# Fitting a nanobody to a helical patch of cilia- and flagella-associated protein 70

A surface that mixes leucines and tryptophans with charged side chains poses a double problem: a binder must cover the nonpolar parts without stranding the charges. Such a mostly helical site was the target here, on cilia- and flagella-associated protein 70 isoform X3 from Anabrus simplex, possibly a single domain of it. All structures and outcomes were computed, and none was tested experimentally.

Target sequence: MILHMICILLGNCYLKYKQHKEAEKILYAISLVSPSTMTWCYLGIALYEQRKYLEAEMALSEALRLDSSCPIVWAYLALINLQHEREWEYEQCFQQAIDFNLSNCLRNRIIHIRDVRIILDSWHEEMP

Starting nanobody: QVQLQESGGGLVQAGGSLRLSCTTSGLNFDAYTMSWFRQAPGEEREFVGAINWFNGSTDYADSVKGRFTISRDNAKNTFYLQMNSLKTEDTAVYYCAAVLAYRKPTVGNMDYWGQGTQVTVSS

Structure prediction before any mutation:
């Protein structure tokens, strides 16, 4: 129990300081023995930031099965679906995150990422 | 140990009505889109309709629009397919199925399937 708490806190610290590979290692070990919504969620974030989108989606899906009301889980599922150009799934996930009161910070980040992709897509279409 | 169990199938005359039920256990409804599919003899399994948990909206195949209605009763862990104005073409094994809420309800995406219940529409 105490080791589990320490490992979750260390995993979150690794995420905060952008050490995503280290976060993945410790969060994966914890998820094997004592999984929780936040363990799966943090693991999914670490994997997403490493561009391991398939694995990230699997971890976030496990978090979703445990607790469907976590806005951070929905937000990162939205980001993954945006990355894979799954527009319908993106809209569903983003709306759920908003409905569960996603923080303005993360909401604005997602909007910005979407806006940049729209701009880049229009440049590629206009560059023969 | 998610379990989906269909009931309410049977023989009905064309123009008649039938209500199918899908009772679930081990499933958090808040996390899933619930769907009905059907498979006629010698055909591929096809989408009939779905109910999206997070907005309550329903979607139906064109062949059943206006005749079939899907509803949920979360308190009873059950969802329903009300089939009206039945045609012989509606004869099939009907399956309930579940997919994680953000995914499209297609045959290839479904996480869980029921065993199926036979609906036979006689002329």
């Amino acid at each position: 129990m105490i080791l589990h708490m320490i490992c979750i806190l260390l995993g979150n610290c690794y995420l905060k300081y952008k050490q995503h590979k280290e976060a993945e290692k410790i969060l994966y070990a914890i998820s094997l023995v004592s999984p929780s919504t936040m363990t799966w969620c943090y693991l999914g974030i670490a994997l997403y930031e490493q561009r391991k989108y398939l694995e990230a989606e699997m971890a976030l899906s496990e978090a979703l099965r445990l607790d469907s009301s976590c806005p951070i889980v929905w937000a990162y599922l939205a980001l993954i679906n945006l990355q894979h150009e799954r527009e319908w799934e993106y809209e569903q996930c983003f709306q759920q995150a908003i409905d569960f009161n996603l923080s303005n910070c993360l909401r604005n980040r997602i909007i910005h990422i979407r806006d940049v992709r729209i701009i880049l897509d229009s440049w590629h279409e206009e560059m023969p | 140990q998610v379990q989906l169990q269909e009931s309410g199938g049977g023989l009905v005359q064309a123009g008649g009505s039938l209500r199918l039920s899908c009772t679930t256990s081990g499933l958090n409804f808040d996390a899933y889109t619930m769907s009905w599919f059907r498979q006629a003899p010698g055909e591929e399994r096809e989408f009939v309709g779905a109910i999206n948990w997070f907005n309550g909206s329903t979607d139906y195949a064109d062949s059943v629009k206006g005749r079939f209605t899907i509803s949920r009763d979360n308190a009873k862990n059950t969802f329903y397919l009300q089939m009206n104005s039945l045609k012989t073409e509606d004869t099939a094994v009907y399956y309930c199925a579940a997919v994680l809420a953000y995914r499209k309800p297609t045959v290839g995406n479904m996480d869980y399937w029921g065993q199926g219940t036979q609906v036979t529409v006689s002329s």

Numbering runs sequentially along each chain, not by an antibody scheme. At the start, the binder's CDR3 lay across the target from Glu57 to Cys93, with CDR1 beside Arg65 and CDR2 beside Gln92 and Gln96.

## Leucine in place of Phe29

The binder's Phe29, in CDR1, had no lasting contact with the target. With leucine there, predicted binding improved, and the substitution was kept. Leu29 made no lasting contact either, but binder Ala31 now met target Leu64, binder Phe54 shifted from Gln96 to Phe100, and binder Tyr102 lost its hydrogen bond to Ser61. The benefit was probably indirect, through how the loops settled.

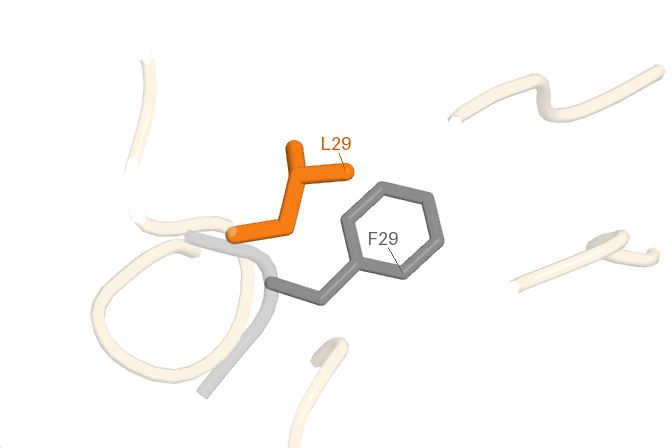
Leucine in place of Phe29, with the old side chain gray and the new one orange; target residues, blue in the close-ups, are too distant to appear here. In every panel, a dashed line is a polar contact in that particular model; the text follows the consensus of the predictions, so the two can differ.

## Proline in place of Leu100, phenylalanine in place of Lys104

In the binder's CDR3, Leu100 rested against target Ser61, Leu64 and Arg65, and Lys104 against Trp88. Replacing both greatly reduced predicted binding. The candidate could not be placed reliably, and neither substitution could be blamed individually.

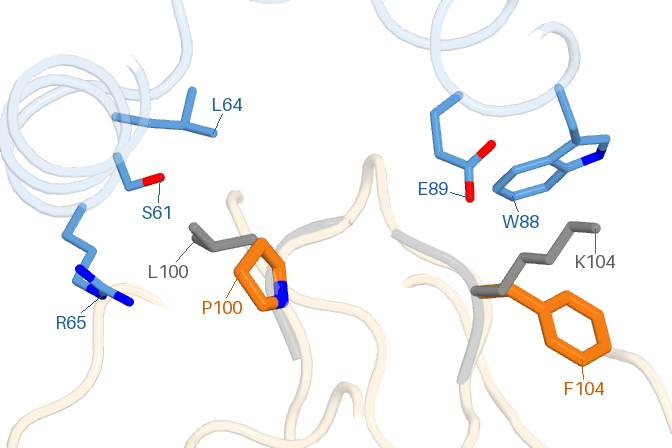
Proline in place of Leu100 and phenylalanine in place of Lys104, overlaid on the earlier pose near target Ser61, Leu64, Arg65, Trp88 and Glu89.

## Histidine in place of Leu100

This candidate changed only the leucine covering target Ser61, Leu64 and Arg65. Predicted binding was sharply reduced, with no trustworthy binding geometry. A flat, polar ring probably suited Leu64 less well than a branched hydrocarbon did.

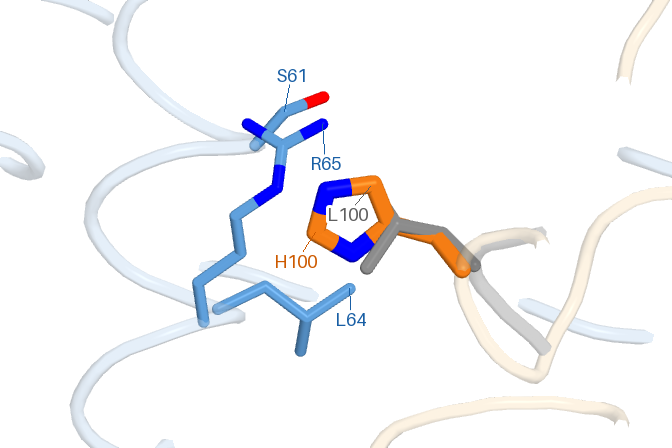
Histidine in place of Leu100, overlaid on the earlier pose beside target Ser61, Leu64 and Arg65.

## Serine in place of Tyr102

The binder's Tyr102 hydrogen-bonded to target Glu57 and lay against Leu64, Trp74, Leu77, Glu89 and Cys93. Serine improved predicted binding and was carried forward. It touched only Leu77, but its neighbors gained contacts: Ala101 with target Trp74, Lys104 with Glu89 and Pro105 with Trp88. The ring, for all its contacts, may have held the rest of the loop off the surface.

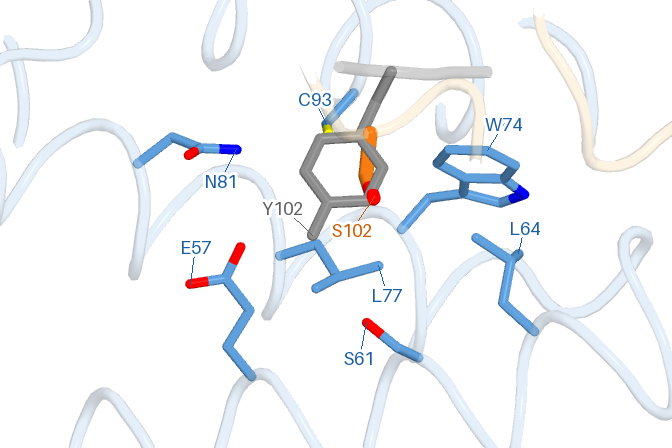
Serine in place of Tyr102, among target residues including Glu57, Leu64, Trp74 and Leu77.

## Arginine in place of Lys104

By now the binder's Lys104 lay along target Trp88 and Glu89. Arginine left predicted binding essentially unchanged, so lysine stayed. Arg104 kept both contacts and added a salt bridge to Glu89, but the two long cations seemed to serve about equally.

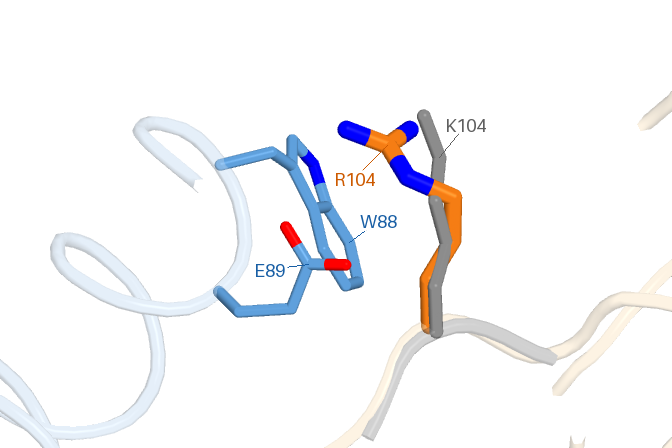
Arginine in place of Lys104, beside target Trp88 and Glu89.

## Tryptophan in place of Leu100

Here a large aromatic replaced the binder leucine at target Ser61, Leu64 and Arg65. Predicted binding was greatly reduced, and the placement became uncertain. Hydrophobicity alone was apparently not enough; the indole may have been too bulky.

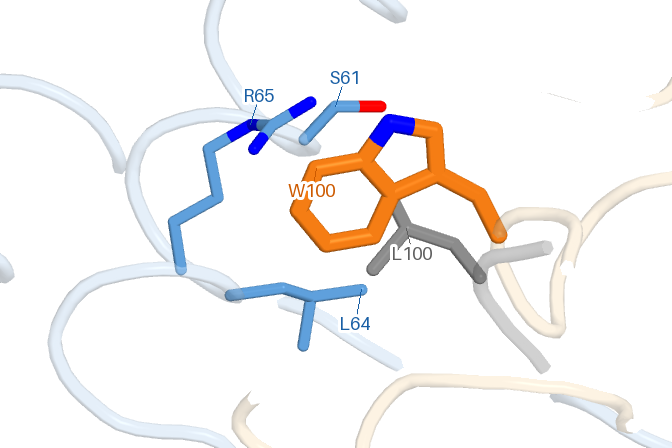
Tryptophan in place of Leu100, with target Ser61, Leu64 and Arg65.

## Isoleucine in place of Lys104

Isoleucine was tried where the binder's lysine met target Trp88 and Glu89. The result was a large reduction in predicted binding. Ile104 still touched both and made a backbone hydrogen bond to Glu89, but binder Pro105 left Trp88, and binder Arg103 came close to target Arg86. Losing a cation beside the glutamate while bringing like charges together could explain the cost.

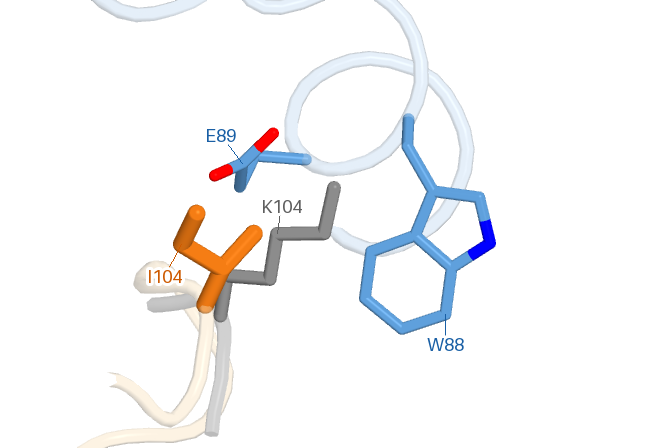
Isoleucine in place of Lys104, next to target Trp88 and Glu89.

## Proline in place of Leu100

Proline alone now replaced the binder's leucine against target Ser61, Leu64 and Arg65. This greatly reduced predicted binding and left the complex poorly defined. Proline lacks leucine's reach and constrains the backbone, and either could have mattered.

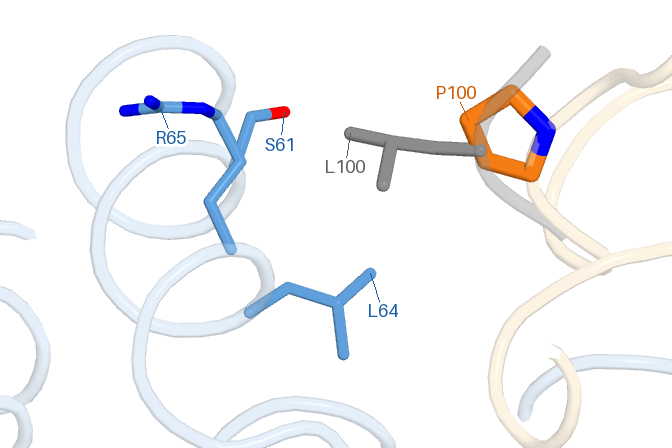
Proline in place of Leu100, near target Ser61, Leu64 and Arg65.

## Lysine in place of Ser102

The binder's Ser102 touched just target Leu77. With lysine, predicted binding was steeply reduced, and no dependable arrangement emerged. Although Glu57 was nearby, a charge was probably hard to accommodate among Leu64, Trp74 and Leu77.

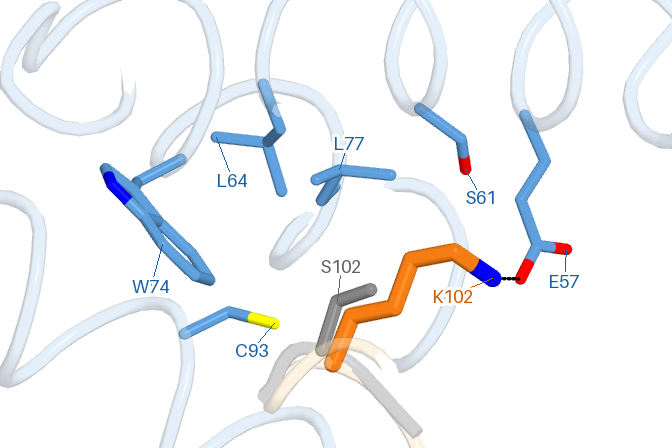
Lysine in place of Ser102, with target Glu57, Leu64, Trp74 and Leu77.

## Asparagine in place of Ser102

A neutral amide next replaced the binder serine beside target Leu77. Predicted binding was reduced. Asn102 kept that contact and added a backbone hydrogen bond with target Asn81, so the contacts alone did not explain the loss. Perhaps the larger polar group was costlier to bury.

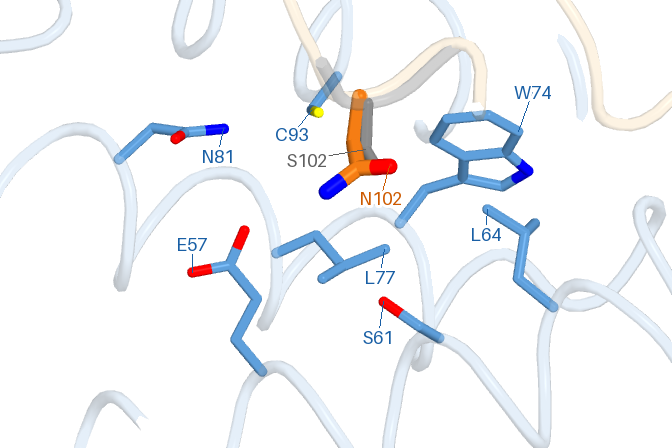
Asparagine in place of Ser102, among target residues including Leu77 and Asn81.

## Tryptophan in place of Asn28, glutamine in place of Lys104

The binder's Asn28, in CDR1, grazed the target from Leu64 to Ser68, while Lys104 lay on Trp88 and Glu89. Together the substitutions greatly reduced predicted binding. No convincing complex was found, and added bulk at 28 could not be separated from lost charge at 104.

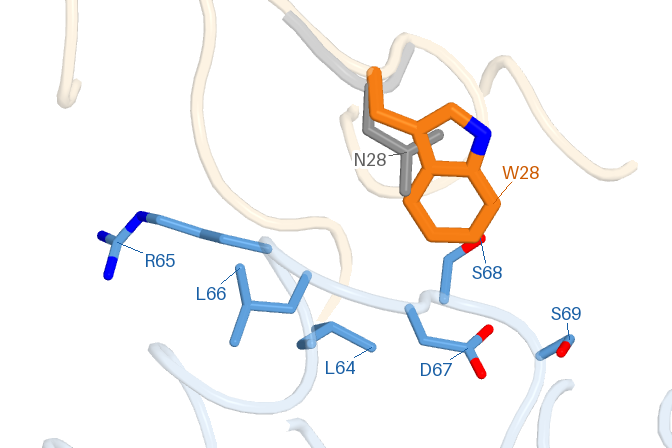
Tryptophan in place of Asn28, overlaid on the earlier pose along target Leu64 to Ser69.

## Arginine in place of both Ala101 and Lys104

The binder's Ala101 touched target Trp74, and Lys104 touched Trp88 and Glu89. Predicted binding improved, making this candidate the best design so far. Arg101 stayed against Trp74 and reached Gln96 with a hydrogen bond, while Arg104 formed its salt bridge with Glu89. Since Arg104 alone had made no clear difference, Arg101 probably supplied the gain, its long side chain serving both an aromatic and a polar partner.

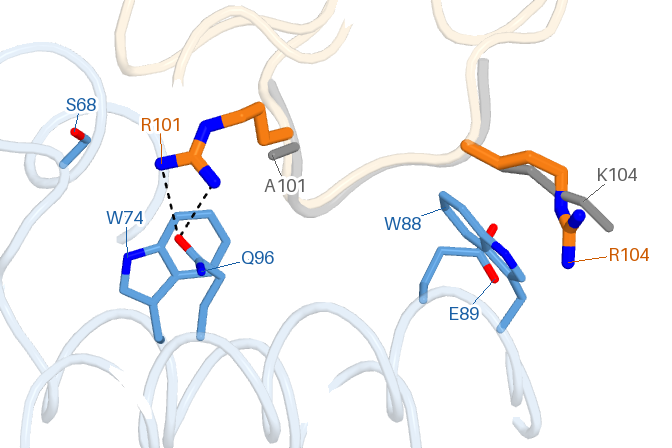
Arginine in place of Ala101 and Lys104, with target Trp74, Trp88, Glu89 and Gln96.

## Methionine in place of Tyr32, leucine in place of Arg104

The binder's Tyr32, in CDR1, hydrogen-bonded to target Arg65, and Arg104 lay on Trp88 and paired with Glu89. Changing both reduced predicted binding. Met32 had no persistent contact. Leu104 kept both neighbors but traded the salt bridge for a backbone hydrogen bond, and binder Arg103 again approached target Arg86. Either substitution could have been responsible.

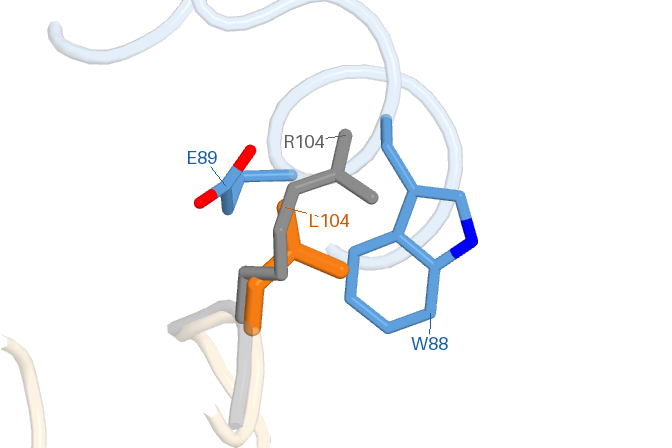
Leucine in place of Arg104, beside target Trp88 and Glu89.

## Isoleucine in place of Arg104

This time only the binder arginine at target Trp88 and Glu89 was replaced. Predicted binding was greatly reduced. Ile104 touched both, but the salt bridge was gone and binder Arg103 sat near target Arg86. As with the earlier isoleucine, nonpolar contact seemed unable to stand in for charge.

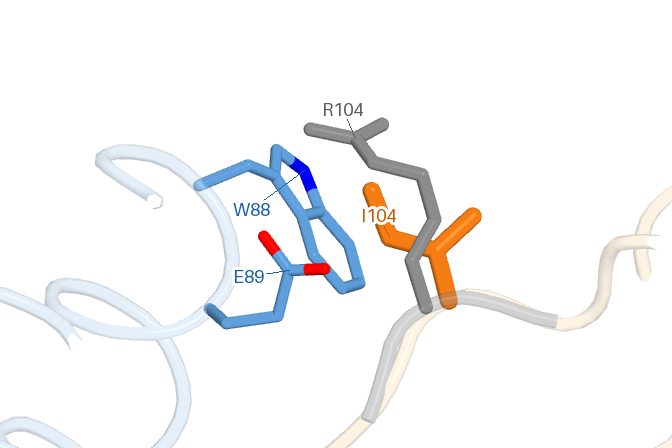
Isoleucine in place of Arg104, with target Trp88 and Glu89.

## Histidine in place of Arg104, asparagine in place of Asp111

Both of these CDR3 residues formed salt bridges, Arg104 with target Glu89 and Asp111 with target Arg65. Their replacement brought a large reduction in predicted binding, and the nanobody's position was left in doubt. Histidine is mostly neutral and asparagine uncharged, so both ion pairs were probably lost, at costs that could not be separated.

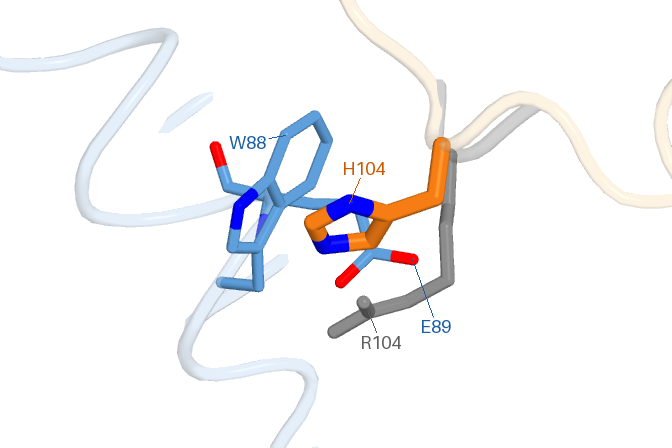
Histidine in place of Arg104, overlaid on the earlier pose near target Trp88 and Glu89.

## Leucine in place of Asp30, glutamine in place of Ala31

In the binder's CDR1, Asp30 brushed target Ser68, and Ala31 lightly touched Leu64, Arg65 and Ser68. Predicted binding was sharply reduced, with no reliable placement. Such faint contacts did not explain the loss, though crowding or an altered loop shape might.

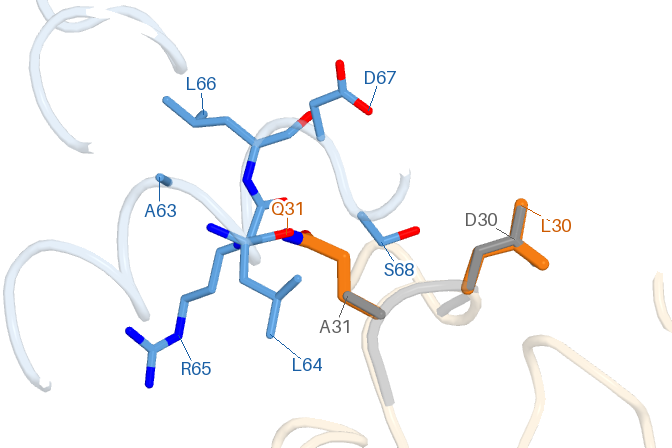
Leucine in place of Asp30 and glutamine in place of Ala31, overlaid on the earlier pose along target Ala63 to Ser68.

## Threonine in place of Pro105

The binder's Pro105, in CDR3, only skimmed target Trp88. Predicted binding was about the same with threonine, and proline was retained. Thr105 made no lasting contact, suggesting that this position contributed little.

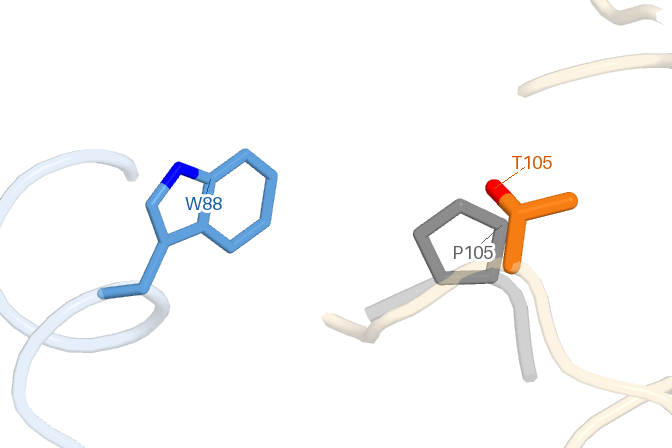
Threonine in place of Pro105, near target Trp88.

## What this target wants from a binder

The best design overall carried Leu29, Arg101, Ser102 and Arg104. Its predicted binding was greatly improved over the start, although the modelled interface was only moderately certain.

Final nanobody: QVQLQESGGGLVQAGGSLRLSCTTSGLNLDAYTMSWFRQAPGEEREFVGAINWFNGSTDYADSVKGRFTISRDNAKNTFYLQMNSLKTEDTAVYYCAAVLRSRRPTVGNMDYWGQGTQVTVSS

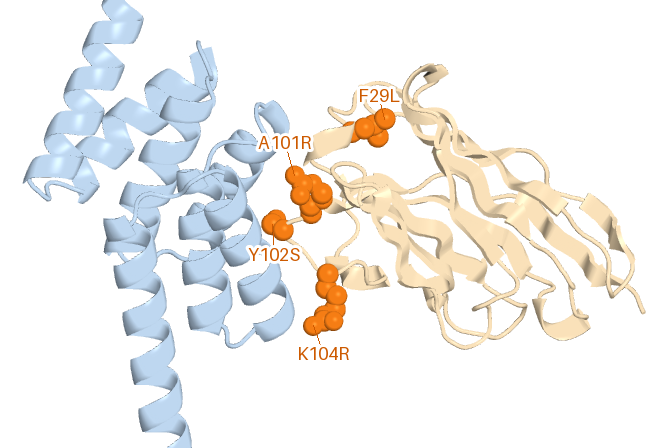
The final complex, with the target pale blue, the binder pale orange and the substituted side chains as orange spheres.

The predictions favored an interface carried mainly by CDR3. Binder position 100 needed leucine against target Ser61, Leu64 and Arg65. Position 101 favored a long arginine spanning Trp74 and Gln96, position 102 a small, neutral serine, and position 104 arginine or lysine beside Trp88 and Glu89.

Around target Arg65, binder Tyr32 supplied a hydrogen bond, Asp111 a salt bridge and Asn28 a hydrogen bond to the backbone, while binder Phe54 covered target Phe100. None of these was tested alone. Leucine at binder position 29 seemed to help indirectly.

The predictions argued against histidine, tryptophan or proline at 100, lysine or asparagine at 102, and losing the positive charge at 104, especially where that brought binder Arg103 toward target Arg86. They also counseled caution about changing positions 30 and 31 together.